The target was a Uma2 family endonuclease from Clostridiaceae, with the sequence: MEVKNLKPKVSLQEFNEFEKESDKPLEYINGYVYAKSFSSMAHNQIVTKINGEIQRQLRGKPCKVFSEQIEVILGENRVKPDVFIVCKQNDKFERIGQSFLTIPTIIFEVVSPSNASLDTVVKMDLYAKFGIREYNLVYQDGVIHKYILNEYGNYYFDKDYRKGEKYISSSMIGLTLDTEFIFEDLEF

The starting design was a minibinder of 63 residues: SKYNLNDTRDAIPFLFEFLLEVKRLAKEDRERLRAILEYLRNSAEEFPEDVREVMIRMIEKHL

Modelled complex:
């Protein structure tokens, strides 16, 4: 059997050492280390616009939105979602240093054409295990695919939102995104 | 045909459907799941390498 250039599993301690030396953000998922690809300009603009749209809507509420570099701890796993919303539980956020223990309610991942984006399905399985209620895949050509966690602990595809349609969260009442704004003017 | 597995837009829904099947087989027929794993480890031609790698990791996670 030939296993072509797959990275071996490492311990969490080894991951922590790799992260100290890395010039890229790293994720640790099911024993594997993933380096996050450099973002394209389009990827960055989409993340920035989603974050900004959410930020305004969360004012005065017990929830915060973060993007790209902030770590979320899921058991032994370490992820850095493109955009996530985390809300207070028992009037607080649970943290270890600069990493959240509090489980996000909603995650958005911006899909790129690179091979690294196939890890979104691996992350989907992980996120379901930890009870993240809503998982959104954002395609750079102007589509959001919304997945919702069901009572059996699996995601189901709820619906898509194409450029010009209003995204409506199923997990946070009143949270919307203007997909026309998010996907406009992405050519550079 | 229905999925171009070299296209991330098609590969993701394919892999999602595959994940659900892996979970079902892990409960109902682990021998078949092991057979699929062995097939995937020994074949590179039917699936793009990156898709095949994710499929293998999904099975390994659930076995």
């Amino acid at each position: 059997m030939e296993v072509k250039n797959l990275k071996p599993k490492v311990s969490l301690q080894e991951f922590n050492e790799f992260e100290k030396e890395s010039d890229k953000p790293l994720e640790y998922i099911n024993g594997y280390v993933y380096a996050k690809s450099f973002s394209s300009m389009a990827h960055n603009q989409i993340v920035t616009k989603i974050n900004g749209e959410i930020q305004r809507q969360l004012r005065g509420k017990p929830c915060k939105v973060f993007s790209e570099q902030i770590e979320v701890i899921l058991g032994e796993n370490r992820v850095k979602p493109d955009v996530f919303i985390v809300c207070k539980q028992n009037d607080k956020f649970e943290r270890i240093g600069q990493s959240f223990l509090t489980i996000p309610t909603i995650i958005f991942e911006v899909v790129s054409p690179s091979n690294a984006s196939l890890d979104t399905v691996v992350k989907m399985d992980l996120y379901a295990k930890f009870g993240i209620r809503e998982y959104n895949l954002v395609y750079q050509d102007g589509v959001i695919h919304k997945y919702i966690l069901n009572e059996y602990g699996n995601y189901y595809f709820d619906k898509d939102y194409r450029k010009g349609e209003k995204y409506i969260s199923s997990s946070m009442i009143g949270l919307t995104l203007d997909t026309e704004f998010i996907f406009e003017d992405l050519e550079f | 045909s229905k999925y171009n597995l070299n296209d991330t837009r098609d590969a993701i829904p394919f892999l999602f459907e595959f994940l659900l099947e892996v979970k079902r087989l892990a409960k109902e027929d682990r021998e078949r799941l092991r057979a699929i794993l062995e097939y995937l480890r020994n074949s590179a031609e039917e699936f793009p390498e990156d898709v095949r790698e994710v499929m293998i990791r999904m099975i390994e996670k659930h076995l």

The site centred on a helical stretch of the target, where L118, V121, V122 and M124 formed a nonpolar surface beside the acidic D125. The binder's first helix lay across it and reached the target's strand residues Y139, Y147 and Y155. Its third helix ran from target N115 to D125, passing target L6, Y32 and Y34. All structures were computed, and each effect came from comparing predicted interfaces, with nothing measured.

## Candidate 1: L15F

With L15F in the binder's first helix, predicted affinity was essentially unchanged. The leucine had rested against target L118 and V121, whereas the phenylalanine met S117 and V121, and the binder shifted on the site. Binder I12 moved from target V121 to T120 and L137, binder D50 left target L118, and binder R57 lost its hydrogen bond to target Y34. The ring seemed to fit through a rearrangement that brought no net gain, and the starting design was retained.

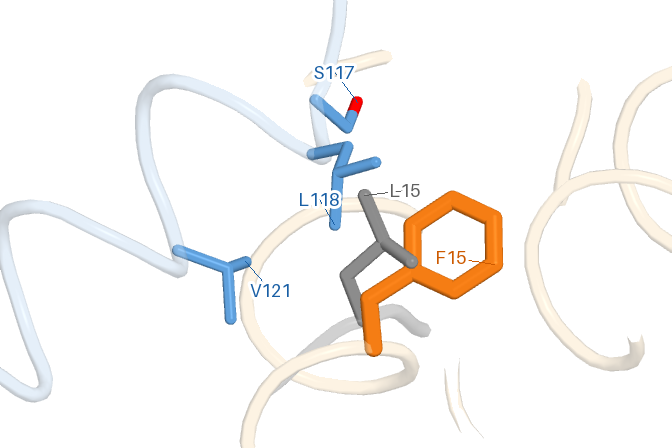
L15F, with the old side chain in gray, the new one in orange, and target S117, L118 and V121 in blue. In every panel, a dashed line is a polar contact in that particular model; the discussion ignores those that don't recur across predictions.

## Candidate 2: E53D

The computed verdict on E53D, in the third helix, was that binding held steady. The glutamate had touched target L6, and the shorter aspartate, with the same charge, touched both L6 and V3. The length of the acid appeared to matter little, and the substitution was not kept.

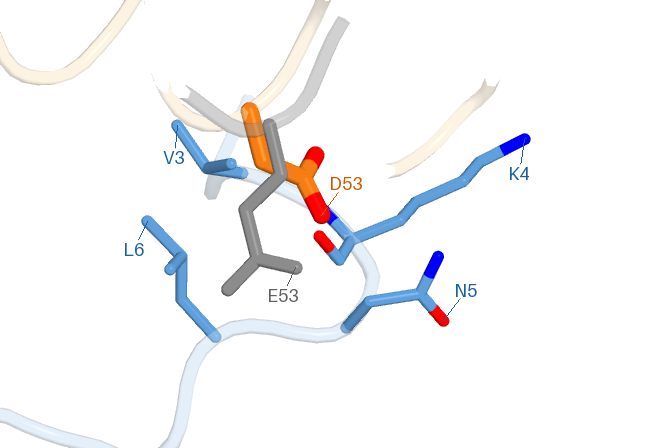
E53D beside target V3, K4, N5 and L6.

## Candidate 3: E53Y

In the E53Y variant, modelled recognition of the target was intact. Where the glutamate had packed against target L6, the tyrosine only grazed target K4, N5, L6, K7 and Y32. This suggested that the charge was dispensable and that the ring found no snug place near the target's N-terminus. Glutamate stayed.

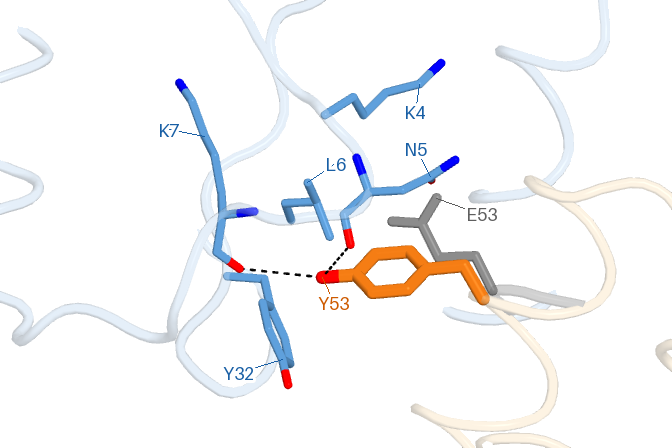
E53Y with target residues K4 to K7 and Y32.

## Candidate 4: F16D

The F16D variant was expected to bind less avidly than the best design so far. The phenylalanine, on the first helix, had nestled among target M124, Y147 and Y155. The variant could not be placed reliably on the target, so its contacts were unknown. A short, charged side chain would probably cover little of this largely nonpolar patch and be costly to strip of water. The substitution was dropped.

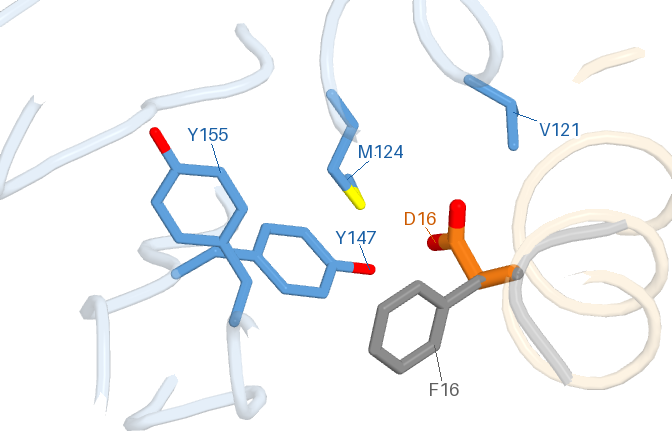
F16D laid onto the earlier design's pose, with target V121, M124, Y147 and Y155.

## Candidate 5: L15I

Once L15I was in the sequence, predicted affinity remained about the same. Isoleucine lay against target L118 and V121, just as leucine had. The two isomers offer similar nonpolar bulk, and the position of the branch apparently made little difference. Leucine was retained.

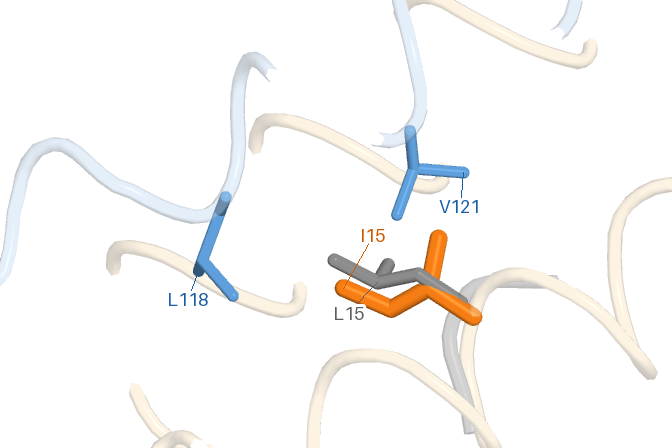
L15I beside target L118 and V121.

## Candidate 6: L15P

With L15P in the binder, computed binding worsened. Leucine had covered target L118 and V121, but no dependable arrangement of the complex emerged for the variant. Proline lacks the backbone amide hydrogen that helical hydrogen bonding requires, so it may have distorted the first helix as well as removing nonpolar surface. It was not carried forward.

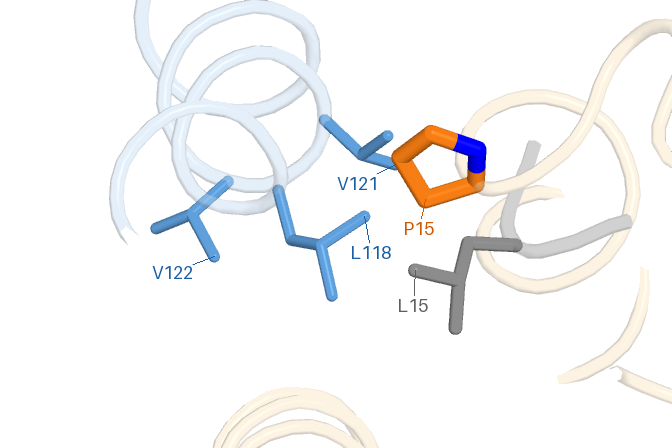
L15P superimposed on the earlier design's pose, with target L118, V121 and V122.

## Candidate 7: F16H

In the F16H variant, predicted recognition of the target was better. Histidine preserved the phenylalanine's packing against target M124 and Y147, and replaced its packing against target Y155 with a hydrogen bond to that residue's backbone. Unlike aspartate, histidine offers polar atoms within a flat aromatic ring, which probably let it cover the patch and satisfy a backbone group at once. This variant became the best design so far.

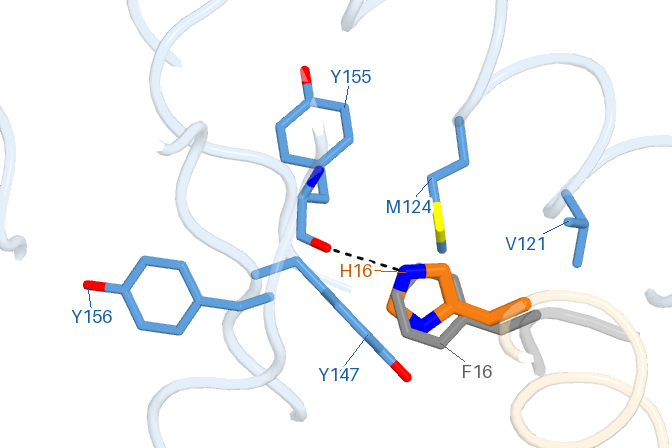
F16H among target V121, M124, Y147, Y155 and Y156.

## Candidate 8: M58L

The M58L variant, built on F16H, was expected to bind more avidly than the best design so far. On the third helix, methionine had leaned on target V121, and leucine settled against V122 instead. Binder K61 moved away from the like charge of target K129 to pack against target D125 and form a salt bridge with it. Binder K23 also gained a hydrogen bond to the backbone of target G153. The benefit may have come from the less flexible leucine itself or from these accompanying adjustments. M58L was carried forward.

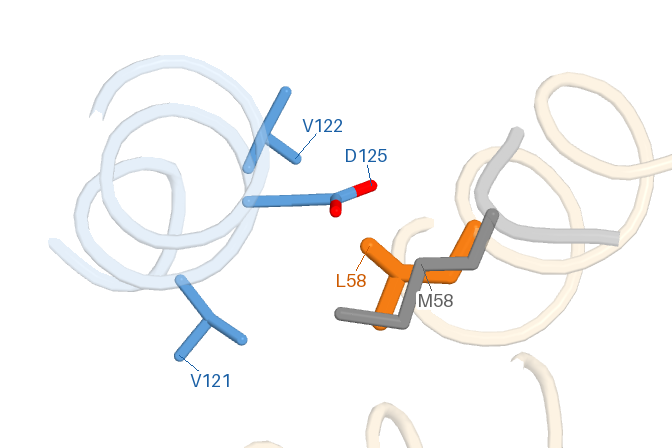
M58L beside target V121, V122 and D125.

## Candidate 9: K61A

Once K61A joined F16H and M58L, predicted affinity was higher. The lysine, near the end of the third helix, had touched target N30 and made the salt bridge with D125. Alanine scarcely reached either, while binder L58 now met target V121 as well as V122. An exposed salt bridge often yields little once the costs of desolvating and ordering a lysine are paid, and the added nonpolar packing may have outweighed its loss. The variant with all three substitutions became the best design so far.

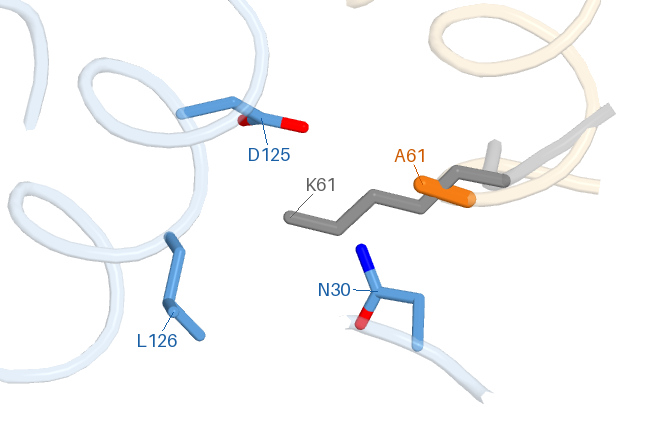
K61A near target N30, D125 and L126.

## Candidate 10: L15T

The computed verdict on L15T was that binding worsened greatly. Threonine kept the leucine's contact with target V121 but lost L118, which binder V51 now touched. Phenylalanine had also given up L118, without penalty, so that loss alone seemed an insufficient explanation. More probably, the position needed a sizeable nonpolar side chain, and threonine, being small, polar and a poor helix former, did not suit it. Leucine stayed.

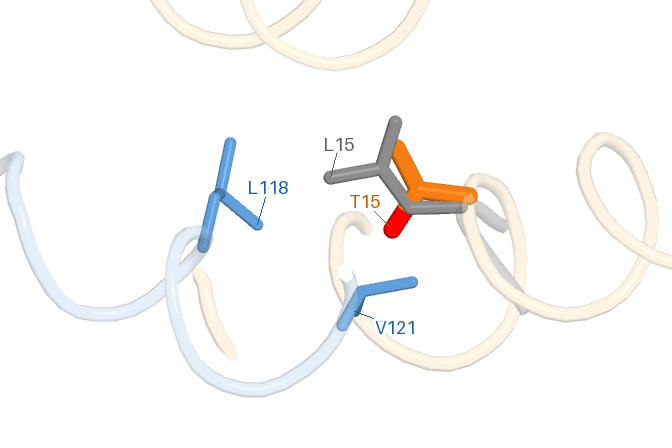
L15T with target L118 and V121.

## Candidate 11: R57Q

In the R57Q variant, modelled recognition was much as before. Glutamine reproduced both interactions of this third-helix arginine, packing against target Y32 and hydrogen bonding to Y34, so the positive charge appeared unnecessary. Binder N42 also met target M1, and binder E60 formed a salt bridge with target K9, without evident benefit. The substitution was not adopted.

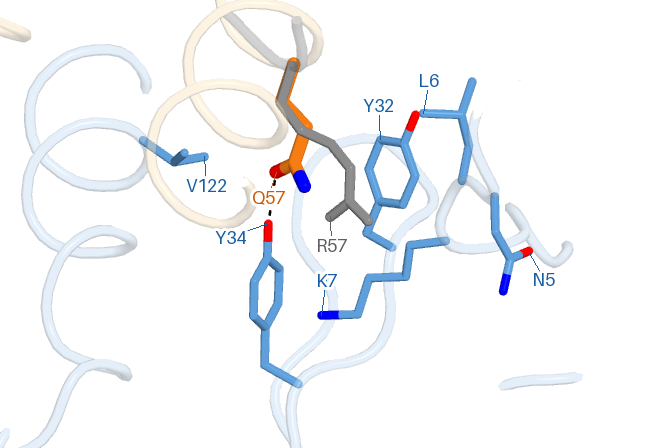
R57Q with target N5, L6, K7, Y32, Y34 and V122.

## Candidate 12: I12V

The I12V variant was predicted to bind about as well as the best design so far. Isoleucine, on the first helix, had reached target V111, V121 and Y139, whereas valine, shorter by a carbon, kept only V121. The outer contacts apparently added little as long as a nonpolar side chain still met V121. Isoleucine was retained.

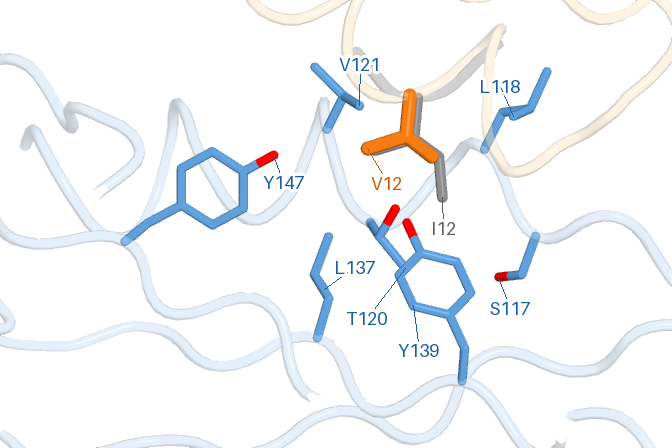
I12V among target S117, L118, T120, V121, L137, Y139 and Y147.

## Candidate 13: D50E

With D50E in the third helix, computed affinity hardly moved. Aspartate had hydrogen bonded to target N115 and lain against both N115 and L118. The longer glutamate merely rested against N115. The hydrogen bond may have been worth little because water could replace it. The best design so far kept its aspartate.

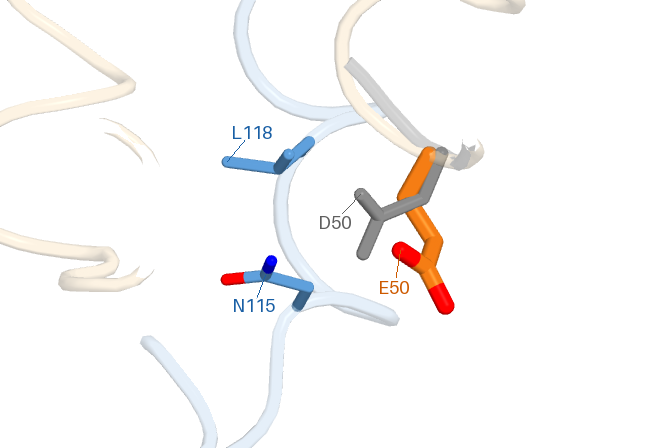
D50E beside target N115 and L118.

## Candidate 14: E53K

With E53K in the binder, predicted binding was steady. Glutamate had touched target N5 and L6 in the best design so far, and lysine touched only L6. Reversing the charge was thus tolerated, as aspartate and tyrosine had been, which pointed to a permissive position at the rim of the interface. The substitution was not kept.

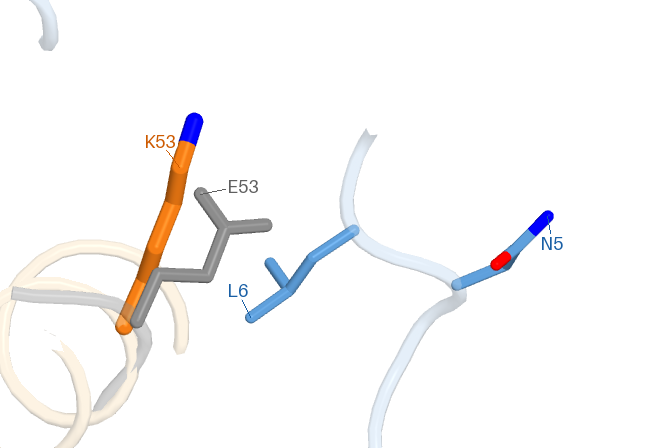
E53K beside target N5 and L6.

## Candidate 15: L58F

In the L58F variant, modelled recognition of the target was poorer. Phenylalanine maintained the leucine's contacts with target V121 and V122 and extended to D125. Binder V54 gained a contact with target V122, while binder A11 lost its own with target L118. The ring may have been too bulky to let both helices sit well, or may have crowded the carboxylate of D125. Leucine was retained.

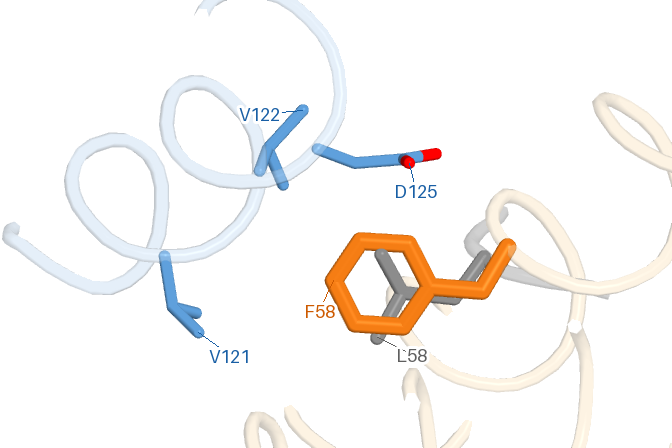
L58F with target V121, V122 and D125.

## Candidate 16: L19F

The L19F variant was expected to bind far less avidly than the best design so far. At this first-helix position, both leucine and phenylalanine lay against target D125, and elsewhere binder A11 parted from target L118. These modest changes did not explain so large an effect, although crowding by the rigid ring was one possibility. The substitution was dropped.

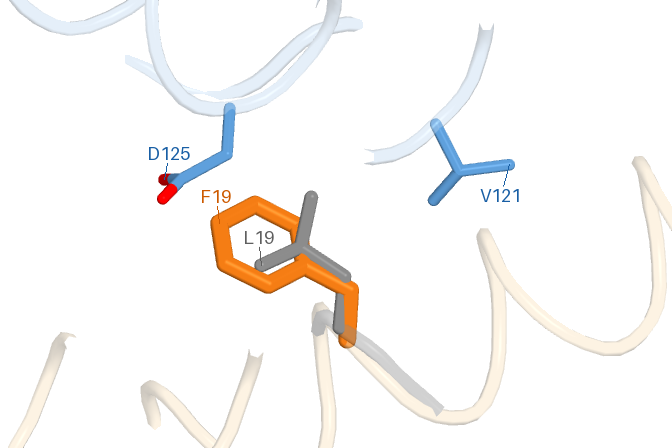
L19F beside target V121 and D125.

## The resulting design

The best design overall carried F16H, M58L and K61A: SKYNLNDTRDAIPFLHEFLLEVKRLAKEDRERLRAILEYLRNSAEEFPEDVREVMIRLIEAHL

It was predicted to bind far better than the starting design, and its interface was modelled with confidence.

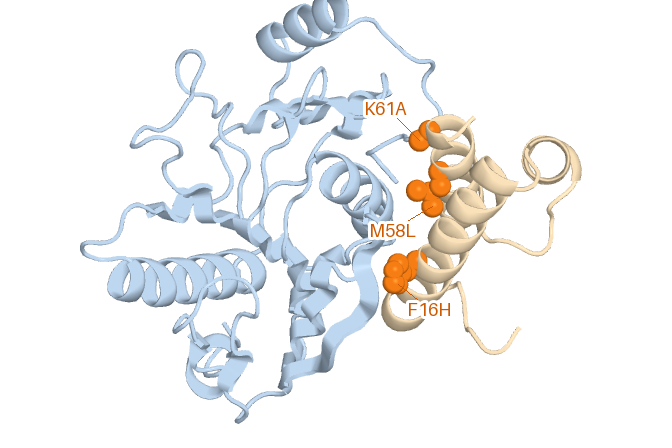
The whole final complex, with the target in pale blue, the binder in pale orange, and the side chains changed by F16H, M58L and K61A as orange spheres.

## What the target asked of a binder

The predictions favoured nonpolar side chains of matching size over target L118, V121 and V122, supplied chiefly by binder positions 12, 15 and 58. Position 12 accepted isoleucine or valine, position 15 accepted leucine, isoleucine or phenylalanine, and position 58 did best with leucine. At binder position 16 they favoured histidine, whose ring covered target M124 and Y147 while hydrogen bonding to the backbone of Y155. At binder position 61, a small alanine was preferred even to a salt-bridged lysine.

Polar contacts surrounded this core. Binder R9 paired with target D141, binder K23 with target G153 and N154, and binder H62 with target D125, although none of these positions was varied. Binder positions 50, 53 and 57 tolerated the replacements tried. The choices to avoid, according to the predictions, were proline at binder position 15, aspartate at 16, phenylalanine at 58 and, above all, the small polar threonine at 15 and the bulky phenylalanine at 19.